The target is holo-[acyl-carrier-protein] synthase from an unclassified gammaproteobacterium, an enzyme that attaches a phosphopantetheine arm to acyl carrier protein.

Target sequence: MIYGIGSDIVKISRIKKIFDIYSDNFAIRILLKEELIKFYESNNKVRFLAMRFAAKEAIVKAMGTGLSKGIWLKDIGIDQDDKGKPFVIFSDKGMKIKESLGIGSSYISLSDDDGLVVAFSVLMSLGKR

Starting design, a 70-residue minibinder: GMTRRELARLLYARATPEQRREIHLLLVVYFDVDPEGKSDEEWEEIFAEHADDVADDELDELYDKIILGQ

Backbone model:
């Protein structure tokens, strides 16, 4: 059963403006520790941040909690499998919140074109008993 | 007790320039605030206006750093 869905659209130019002003501090604020390692290795840091910002916003919307309920963008992360498919990871705090809401499997899809990033998330409920 | 709006104004007033920069980044990231062309007075008002929507953990962390010196 679907727990929730969420989507977000991000202008890469908005992310560029923020990055030009705040540099690594922006990345540190929004990225989970595992993502920071990959951010420092990235050849296109602005696109890296834009993709993750859109994904994290989509996931937060799908959770239905809003950011004011204690989950931060850095509590939700995006990693890739061996074939480059994105999947969702959580910090310890993010995992606790996910579990308290009864959320099971988490899915994310990303696309970018013409200076825009689109993210779409589906969160599944834990199975019924 | 103190409203979240009043707390935001206290936090901004007591913050160092570096701590104010962190508050600006919070507003930019979470409330889509344009980071350019703003005075400290404008930033303080924006922070106060969004105070009720700022996550409790964020305000607590700011309070610990700015007021308690942690």
């Amino acid at each position: 059963m679907i727990y929730g869905i969420g989507s977000d659209i991000v202008k890469i130019s908005r992310i560029k403006k923020i990055f030009d002003i705040y540099s690594d501090n922006f990345a540190i604020r929004i990225l989970l520790k595992e993502e920071l390692i990959k951010f420092y290795e990235s050849n296109n840091k602005v696109r890296f941040l834009a993709m993750r910002f859109a994904a994290k916003e989509a996931i937060v919307k799908a959770m239905g909690t809003g950011l004011s309920k204690g989950i931060w963008l850095k509590d939700i992360g995006i990693d890739q499998d061996d074939k480059g498919k994105p999947f969702v990871i959580f910090s310890d705090k993010g995992m606790k919140i996910k579990e308290s809401l009864g959320i099971g499997s988490s899915y994310i899809s990303l696309s970018d074109d013409d200076g825009l990033v689109v993210a779409f998330s589906v969160l599944m409920s834990l199975g019924k008993r | 007790g103190m409203t979240r709006r009043e707390l935001a104004r206290l936090l901004y007033a007591r913050a160092t320039p570096e701590q104010r920069r962190e508050i600006h980044l919070l507003l930019v990231v979470y409330f889509d605030v344009d980071p350019e062309g703003k005075s400290d007075e404008e930033w303080e008002e924006i922070f106060a206006e969004h105070a009720d929507d700022v996550a409790d953990d964020e305000l607590d962390e700011l309070y610990d750093k700015i007021i308690l010196g942690q």

The site on the target combines a largely hydrophobic patch (I18, I21, Y22, F26, I30), a loop bearing W72, and the positively charged R14, K17, R29 and K93. The binder meets it with helix 2, the following loop, and the region where helix 4 begins. Every structure and binding effect here is predicted in silico, not measured. Each step mutates the binder, starting from the best design so far.

Step 1. What happens when Y30I in helix 2 is combined with D34L and E36W in the following loop?

Result: The combination underperforms in silico. I30 keeps target L67 and exchanges target L73 for W72. Both loop mutations remove salt bridges to target K17, a plausible cost, although the three effects cannot be separated.

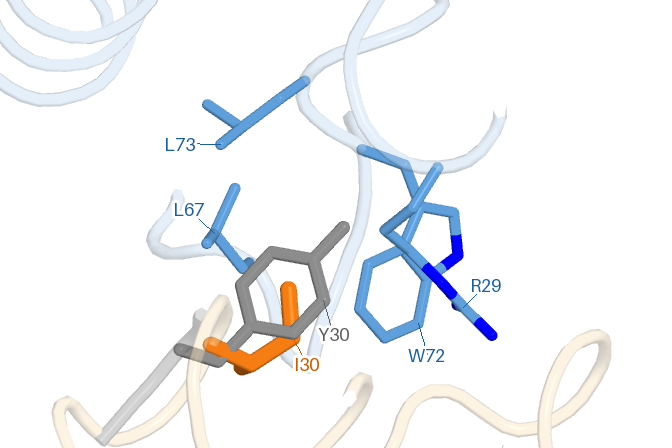
Y30I with the old side chain in gray, the new one in orange, and target R29, L67, W72 and L73 in blue. These views use one predicted model apiece and draw its polar contacts as dashes; the discussion ignores those that don't recur across predictions.

Step 2. Does shortening a loop acid by one carbon, E36D, matter?

Result: It is predicted to be deleterious. D36 still rests against target K17 but loses the salt bridge that E36 makes. Since the charge is unchanged, glutamate's reach appears to be what counts.

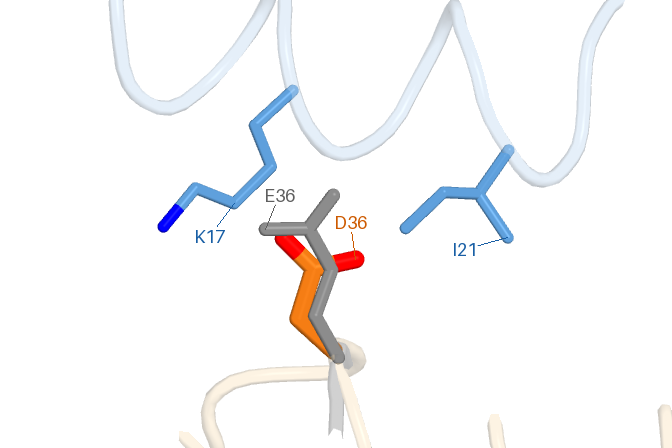
E36D beside target K17 and I21.

Step 3. How does A55R, in the loop before helix 4, fare?

Result: The variant is expected to be a weaker binder. Alanine touches target S68, whereas arginine lies against target L67 and hydrogen-bonds to the backbone of target I71. Binder V29 also loses target I30, so accommodating the long side chain may disturb packing elsewhere.

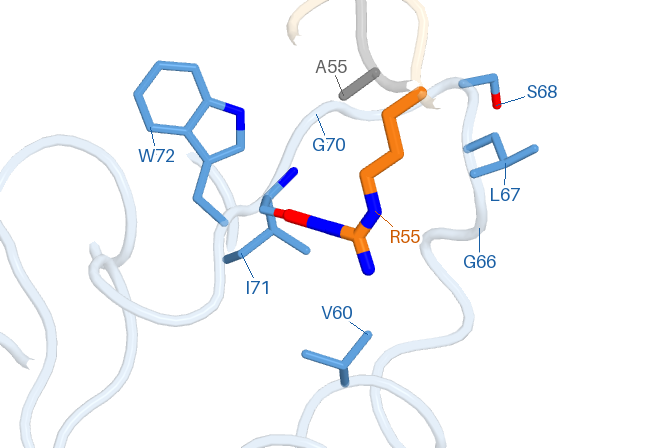
A55R with target L67, S68, I71 and W72.

Step 4. What about R21Y and L26E in helix 2, with D53N in helix 3?

Result: This set underperforms in silico. Y21 stays on target Y22 but trades a hydrogen bond to the target's I21 backbone for one to its N25. E26 turns a glancing contact with target R29 into a salt bridge, and position 53 still only grazes target S68. These contacts do not explain the decline.

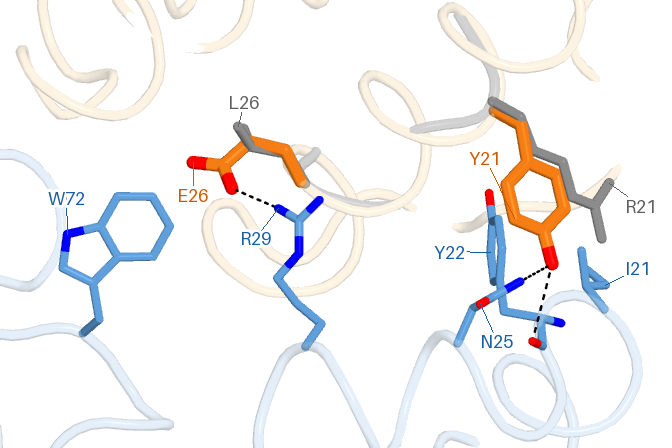
R21Y and L26E with target I21, Y22, N25 and R29.

Step 5. What do H24F and L25F in helix 2 do alongside the loop mutation D34N?

Result: They are predicted to be strongly deleterious, and the binder cannot be placed reliably. Beforehand, H24 skims target Y22, L25 nestles among target Y22, N25 and F26, and D34 pairs with target K17. A ring at 25 may be too bulky, but no mutation is isolated.

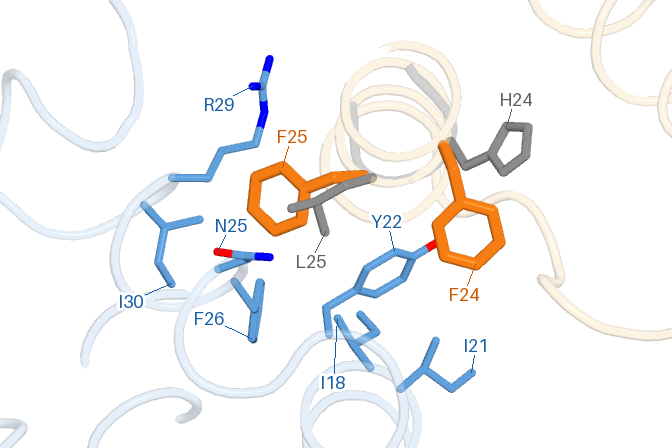
L25F and H24F laid onto the earlier design's pose, with target Y22, N25 and F26.

Step 6. How does an aromatic ring in helix 4, E61Y, affect the design?

Result: It is predicted to be neutral. E61 only brushes target W72, and Y61 finds no lasting partner, suggesting that this position contributes little.

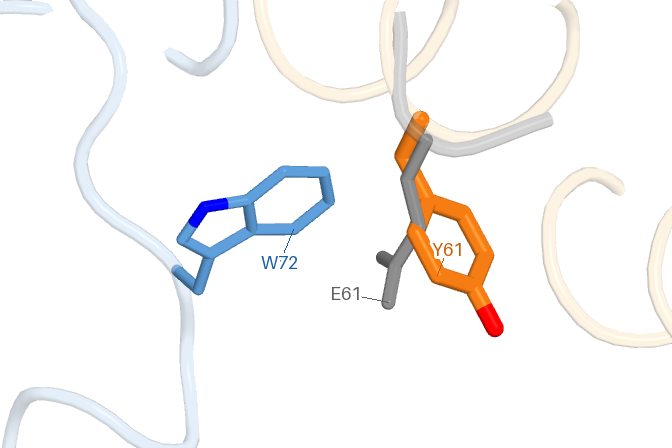
E61Y with target W72.

Step 7. What follows from R21Q and L27Y in helix 2, plus P35A in the loop?

Result: A weaker binder is expected. Q21 keeps target Y22 but loses the hydrogen bond to target I21, and position 27 has no stable partner either way. A35 touches target I18 instead of K17 and I21, while binder E36 loses its bridge to target K17. Proline may help position the loop.

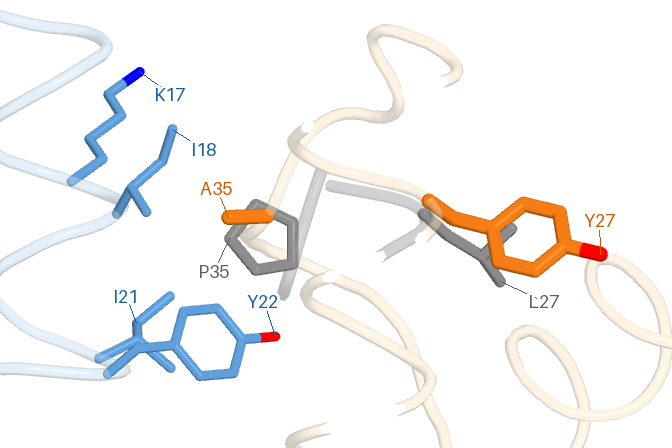
P35A and L27Y with target K17, I18, I21 and Y22.

Step 8. What if tryptophans enter helix 2 and the loop before helix 4, as R21W, Y30W and A55W?

Result: The design underperforms by a wide margin in silico. W21 meets target Y22 and N25 without arginine's hydrogen bond. W30 and W55 both lean on target L67 and W72, and W55 hydrogen-bonds to the L67 backbone. Binder D57 loses its bridge to target K93. Crowding is possible, but the contacts do not clearly explain so large a drop.

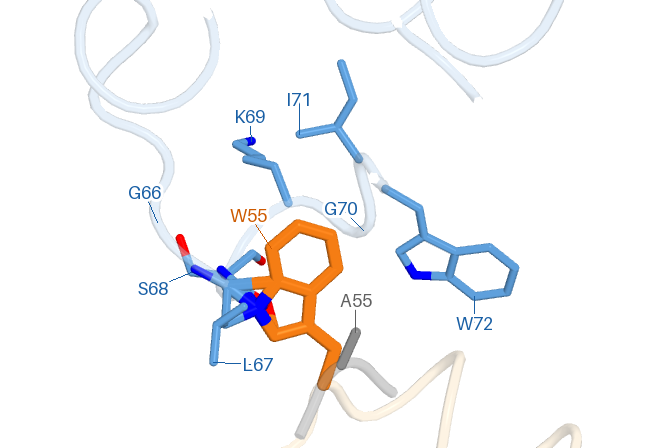
A55W with target L67, S68, G70 and W72.

Step 9. How do L25I in helix 2, P35D in the loop and D57W in helix 4 act together?

Result: The variant is expected to be a much weaker binder, with no dependable model of the complex. Originally L25 sits in the hydrophobic patch, P35 against target K17 and I21, and D57 by target W72 and K93. Isoleucine's branching or aspartate's charge could spoil the fit, though the cause is unresolved.

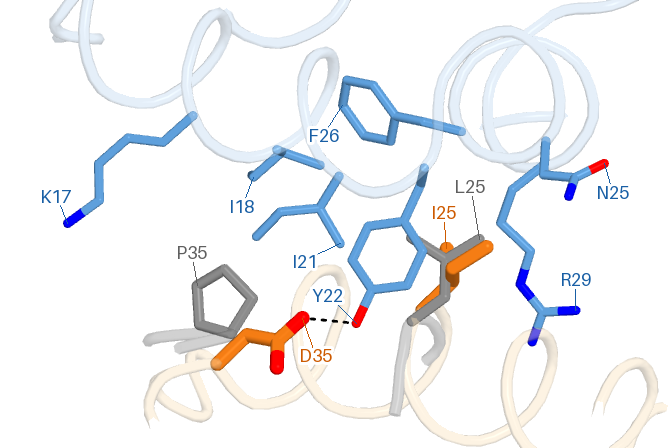
L25I and P35D with target K17, I21, Y22 and F26.

Step 10. What comes of R21M, L25Y and V28K, all in helix 2?

Result: The trio is predicted to be strongly deleterious, leaving the binding mode uncertain. It removes the arginine that bonds to target I21, enlarges the residue facing target F26, and puts a charge where valine meets target I18. Every variant that replaces L25 loses a reliable pose, although each carries other mutations too.

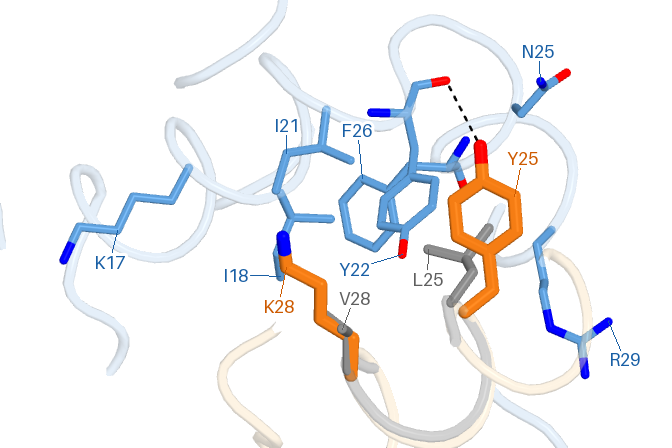
L25Y and V28K with target I18, Y22, N25 and F26.

Step 11. What does a charge reversal in helix 2, R21E, do alone?

Result: The design holds level in silico. E21 still lies against target Y22 and hydrogen-bonds to target N25 in place of the I21 backbone, while binder P35 gains target Y22. Positive charge seems dispensable here.

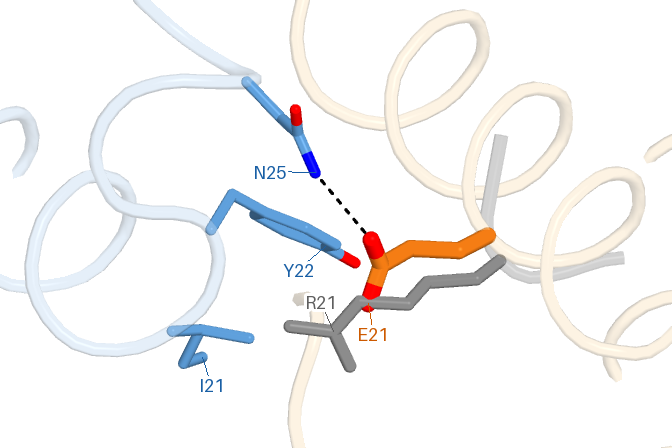
E21 from R21E, with target I21, Y22 and N25.

Step 12. Does a polar side chain in helix 2, L26Q, make a difference?

Result: The predicted effect is neutral. Leucine hardly reaches target R29, whereas glutamine hydrogen-bonds to it. Binder R21 meanwhile slips off target Y22, so the changes may offset each other or simply be minor.

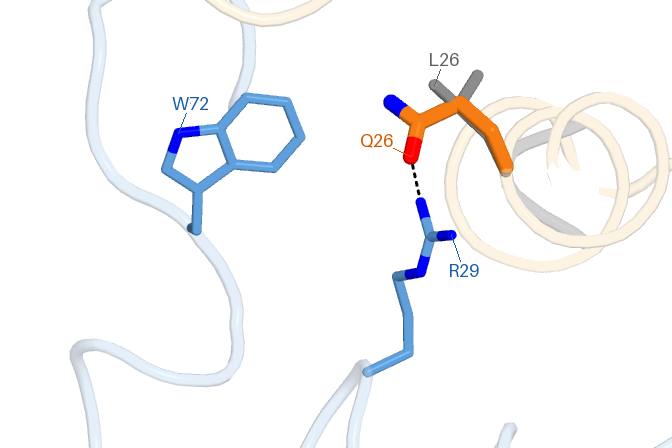
L26Q with target R29 and W72.

Step 13. What if helix 4 gives up an acid through E58M?

Result: Binding is expected to stay about the same. M58 keeps target W72 but cannot form the salt bridge to target R29, and binder R21 loses target Y22. New contacts from binder D57 and E61 to target W72 may compensate.

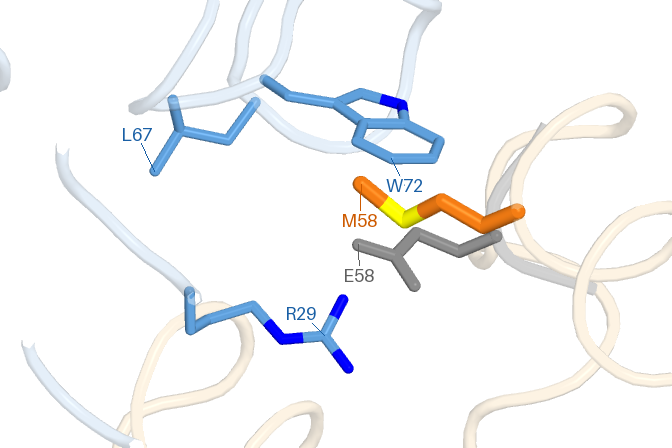
E58M with target R29, L67 and W72.

Step 14. How does the loop respond to P35R?

Result: The mutation is predicted to be deleterious. R35 keeps target I21 but leaves target K17, and binder D34 and E36 both lose their bridges to that lysine. Binder R21 also loses target Y22. As in step 7, removing proline may loosen the loop, and the added positive charge could compound this.

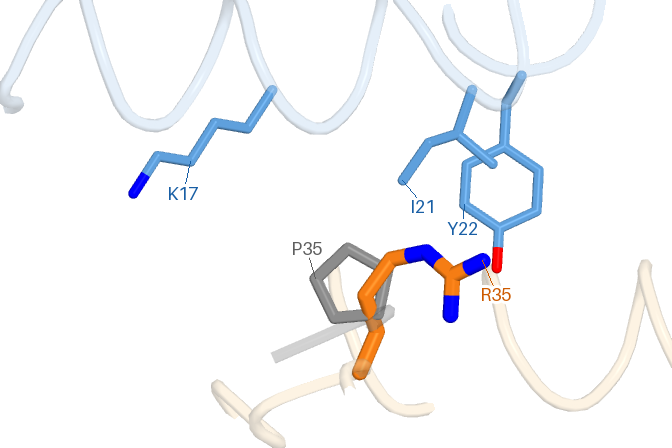
P35R with target K17, I21 and Y22.

Step 15. What happens when Y30D puts a small acid in place of a ring in helix 2?

Result: It outperforms the starting design in silico and becomes the best design so far. Tyrosine lies against target L67 and L73. Aspartate keeps L67, gives up L73 and forms a salt bridge with target R29. That pairing appears more useful here than hydrophobic bulk.

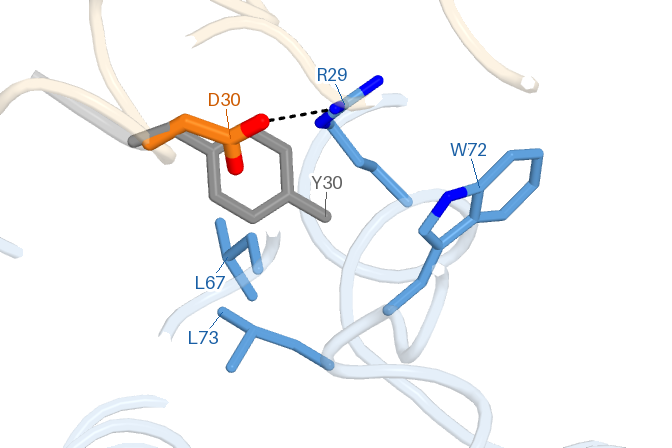
Y30D with target R29, L67, W72 and L73.

Step 16. With Y30D in place, what do the loop mutations D32W, D34Y and A55V do?

Result: Together they are predicted to be neutral. W32 replaces the salt bridge to target R14 with a backbone hydrogen bond and spreads onto target I18 and F53. Y34 trades its bridge to target K17 for a hydrogen bond and packing, and V55 settles on target L67. Binder P35 loses target K17, and binder D57 its bridge to target K93. Gains and losses may cancel.

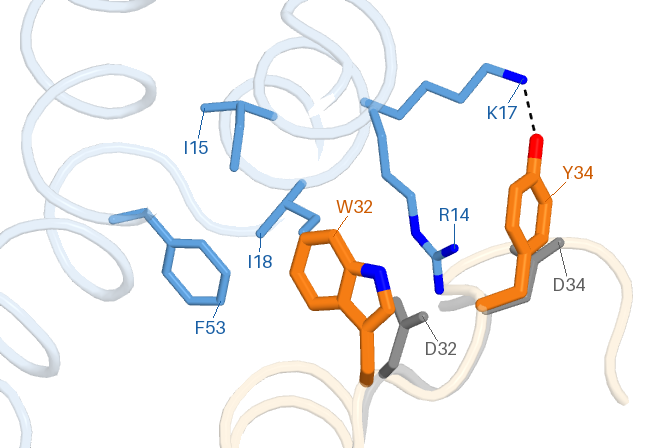
D32W and D34Y with target R14, K17, I18 and F53.

Step 17. How do R21K and H24N in helix 2 fare with E58D in helix 4?

Result: A stronger binder is expected, and all three are carried forward. K21 keeps arginine's contacts and adds packing against target I21. N24 still only skims target Y22, and D58 retains the bridge to target R29. Binder D30 gains target W72, while binder D34 and D57 lose their bridges to target K17 and K93. Closer packing may help, but no single mutation can be credited.

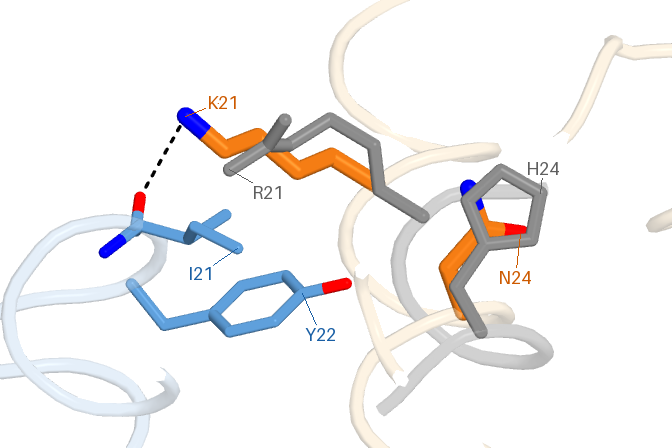
R21K and H24N with target I21 and Y22.

Step 18. Does V54K, in the loop before helix 4, change anything?

Result: It underperforms the best design so far in silico. Neither side chain has a lasting target contact. Yet binder K21 loses its hold on target I21 and binder D30 leaves target W72, even as binder D34 regains its bridge to target K17. The effect is presumably indirect, perhaps a shift in how the binder sits.

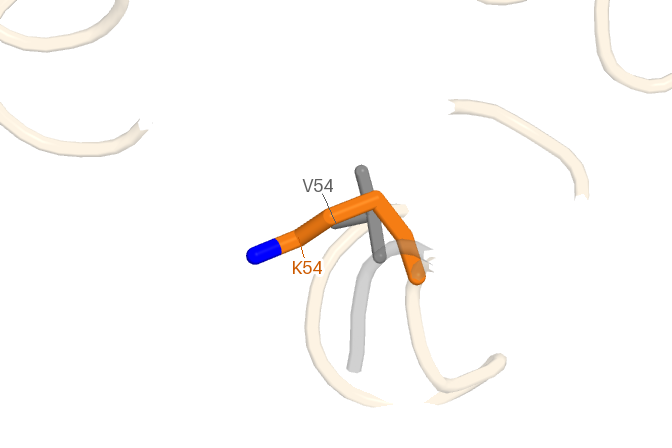
V54K, with the old binder laid onto the new pose.

Step 19. What does lengthening a loop acid by one carbon, D34E, do?

Result: It is predicted to be beneficial and is kept. In the preceding best design, D34 scarcely reaches target K17. E34 forms a salt bridge with it, and binder V33 gains a backbone hydrogen bond to target R14. As at position 36, the longer acid seems to suit this lysine.

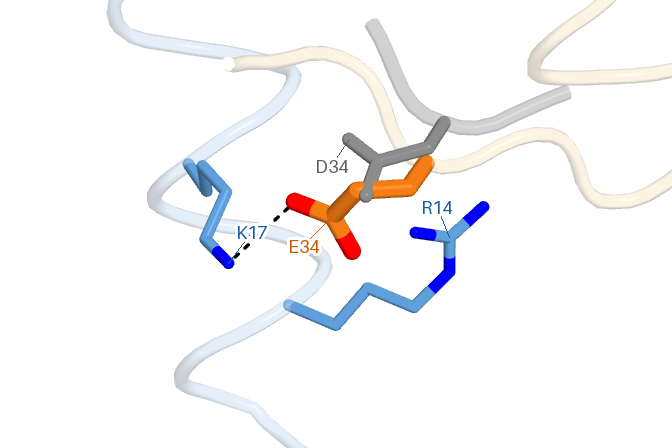
D34E with target R14 and K17.

The overall best design carries R21K, H24N, Y30D, D34E and E58D. It far outperforms the start in silico, and its interface is predicted with confidence.

Final sequence: GMTRRELARLLYARATPEQRKEINLLLVVDFDVEPEGKSDEEWEEIFAEHADDVADDDLDELYDKIILGQ

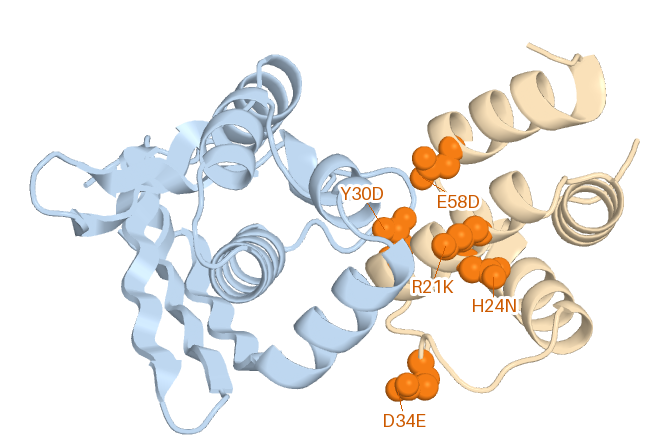
The final complex, with the target in pale blue, the binder in pale orange, and side chains that differ from the start as orange spheres.

The predictions favor a compact hydrophobic center bordered by acids. Binder L25, V28 and V29 cover the target's I18, Y22, F26 and I30, although the case for keeping L25 and V28 rests on combined mutations, and V29 is never varied. Around them, aspartate at 30 pairs with target R29, and glutamates at 34 and 36 reach target K17, with P35 apparently holding the loop in shape. Binder D32, D56 and D58 add bridges to target R14, K69 and R29, respectively, though neutral variants suggest that those at 32 and 58 are replaceable. Position 21 accepts either charge while lying against target Y22, and the best design has lysine there.

The predictions argue against shortening E36, replacing P35, or putting long positive side chains at binder positions 54 and 55. Less certainly, they also disfavor reshaping L25, charging position 28, or loading positions 21, 30 and 55 with large rings. Extra contacts alone often bring no predicted gain. What the predictions favor is an intact hydrophobic center and acids of the right length to meet the target's positive charges.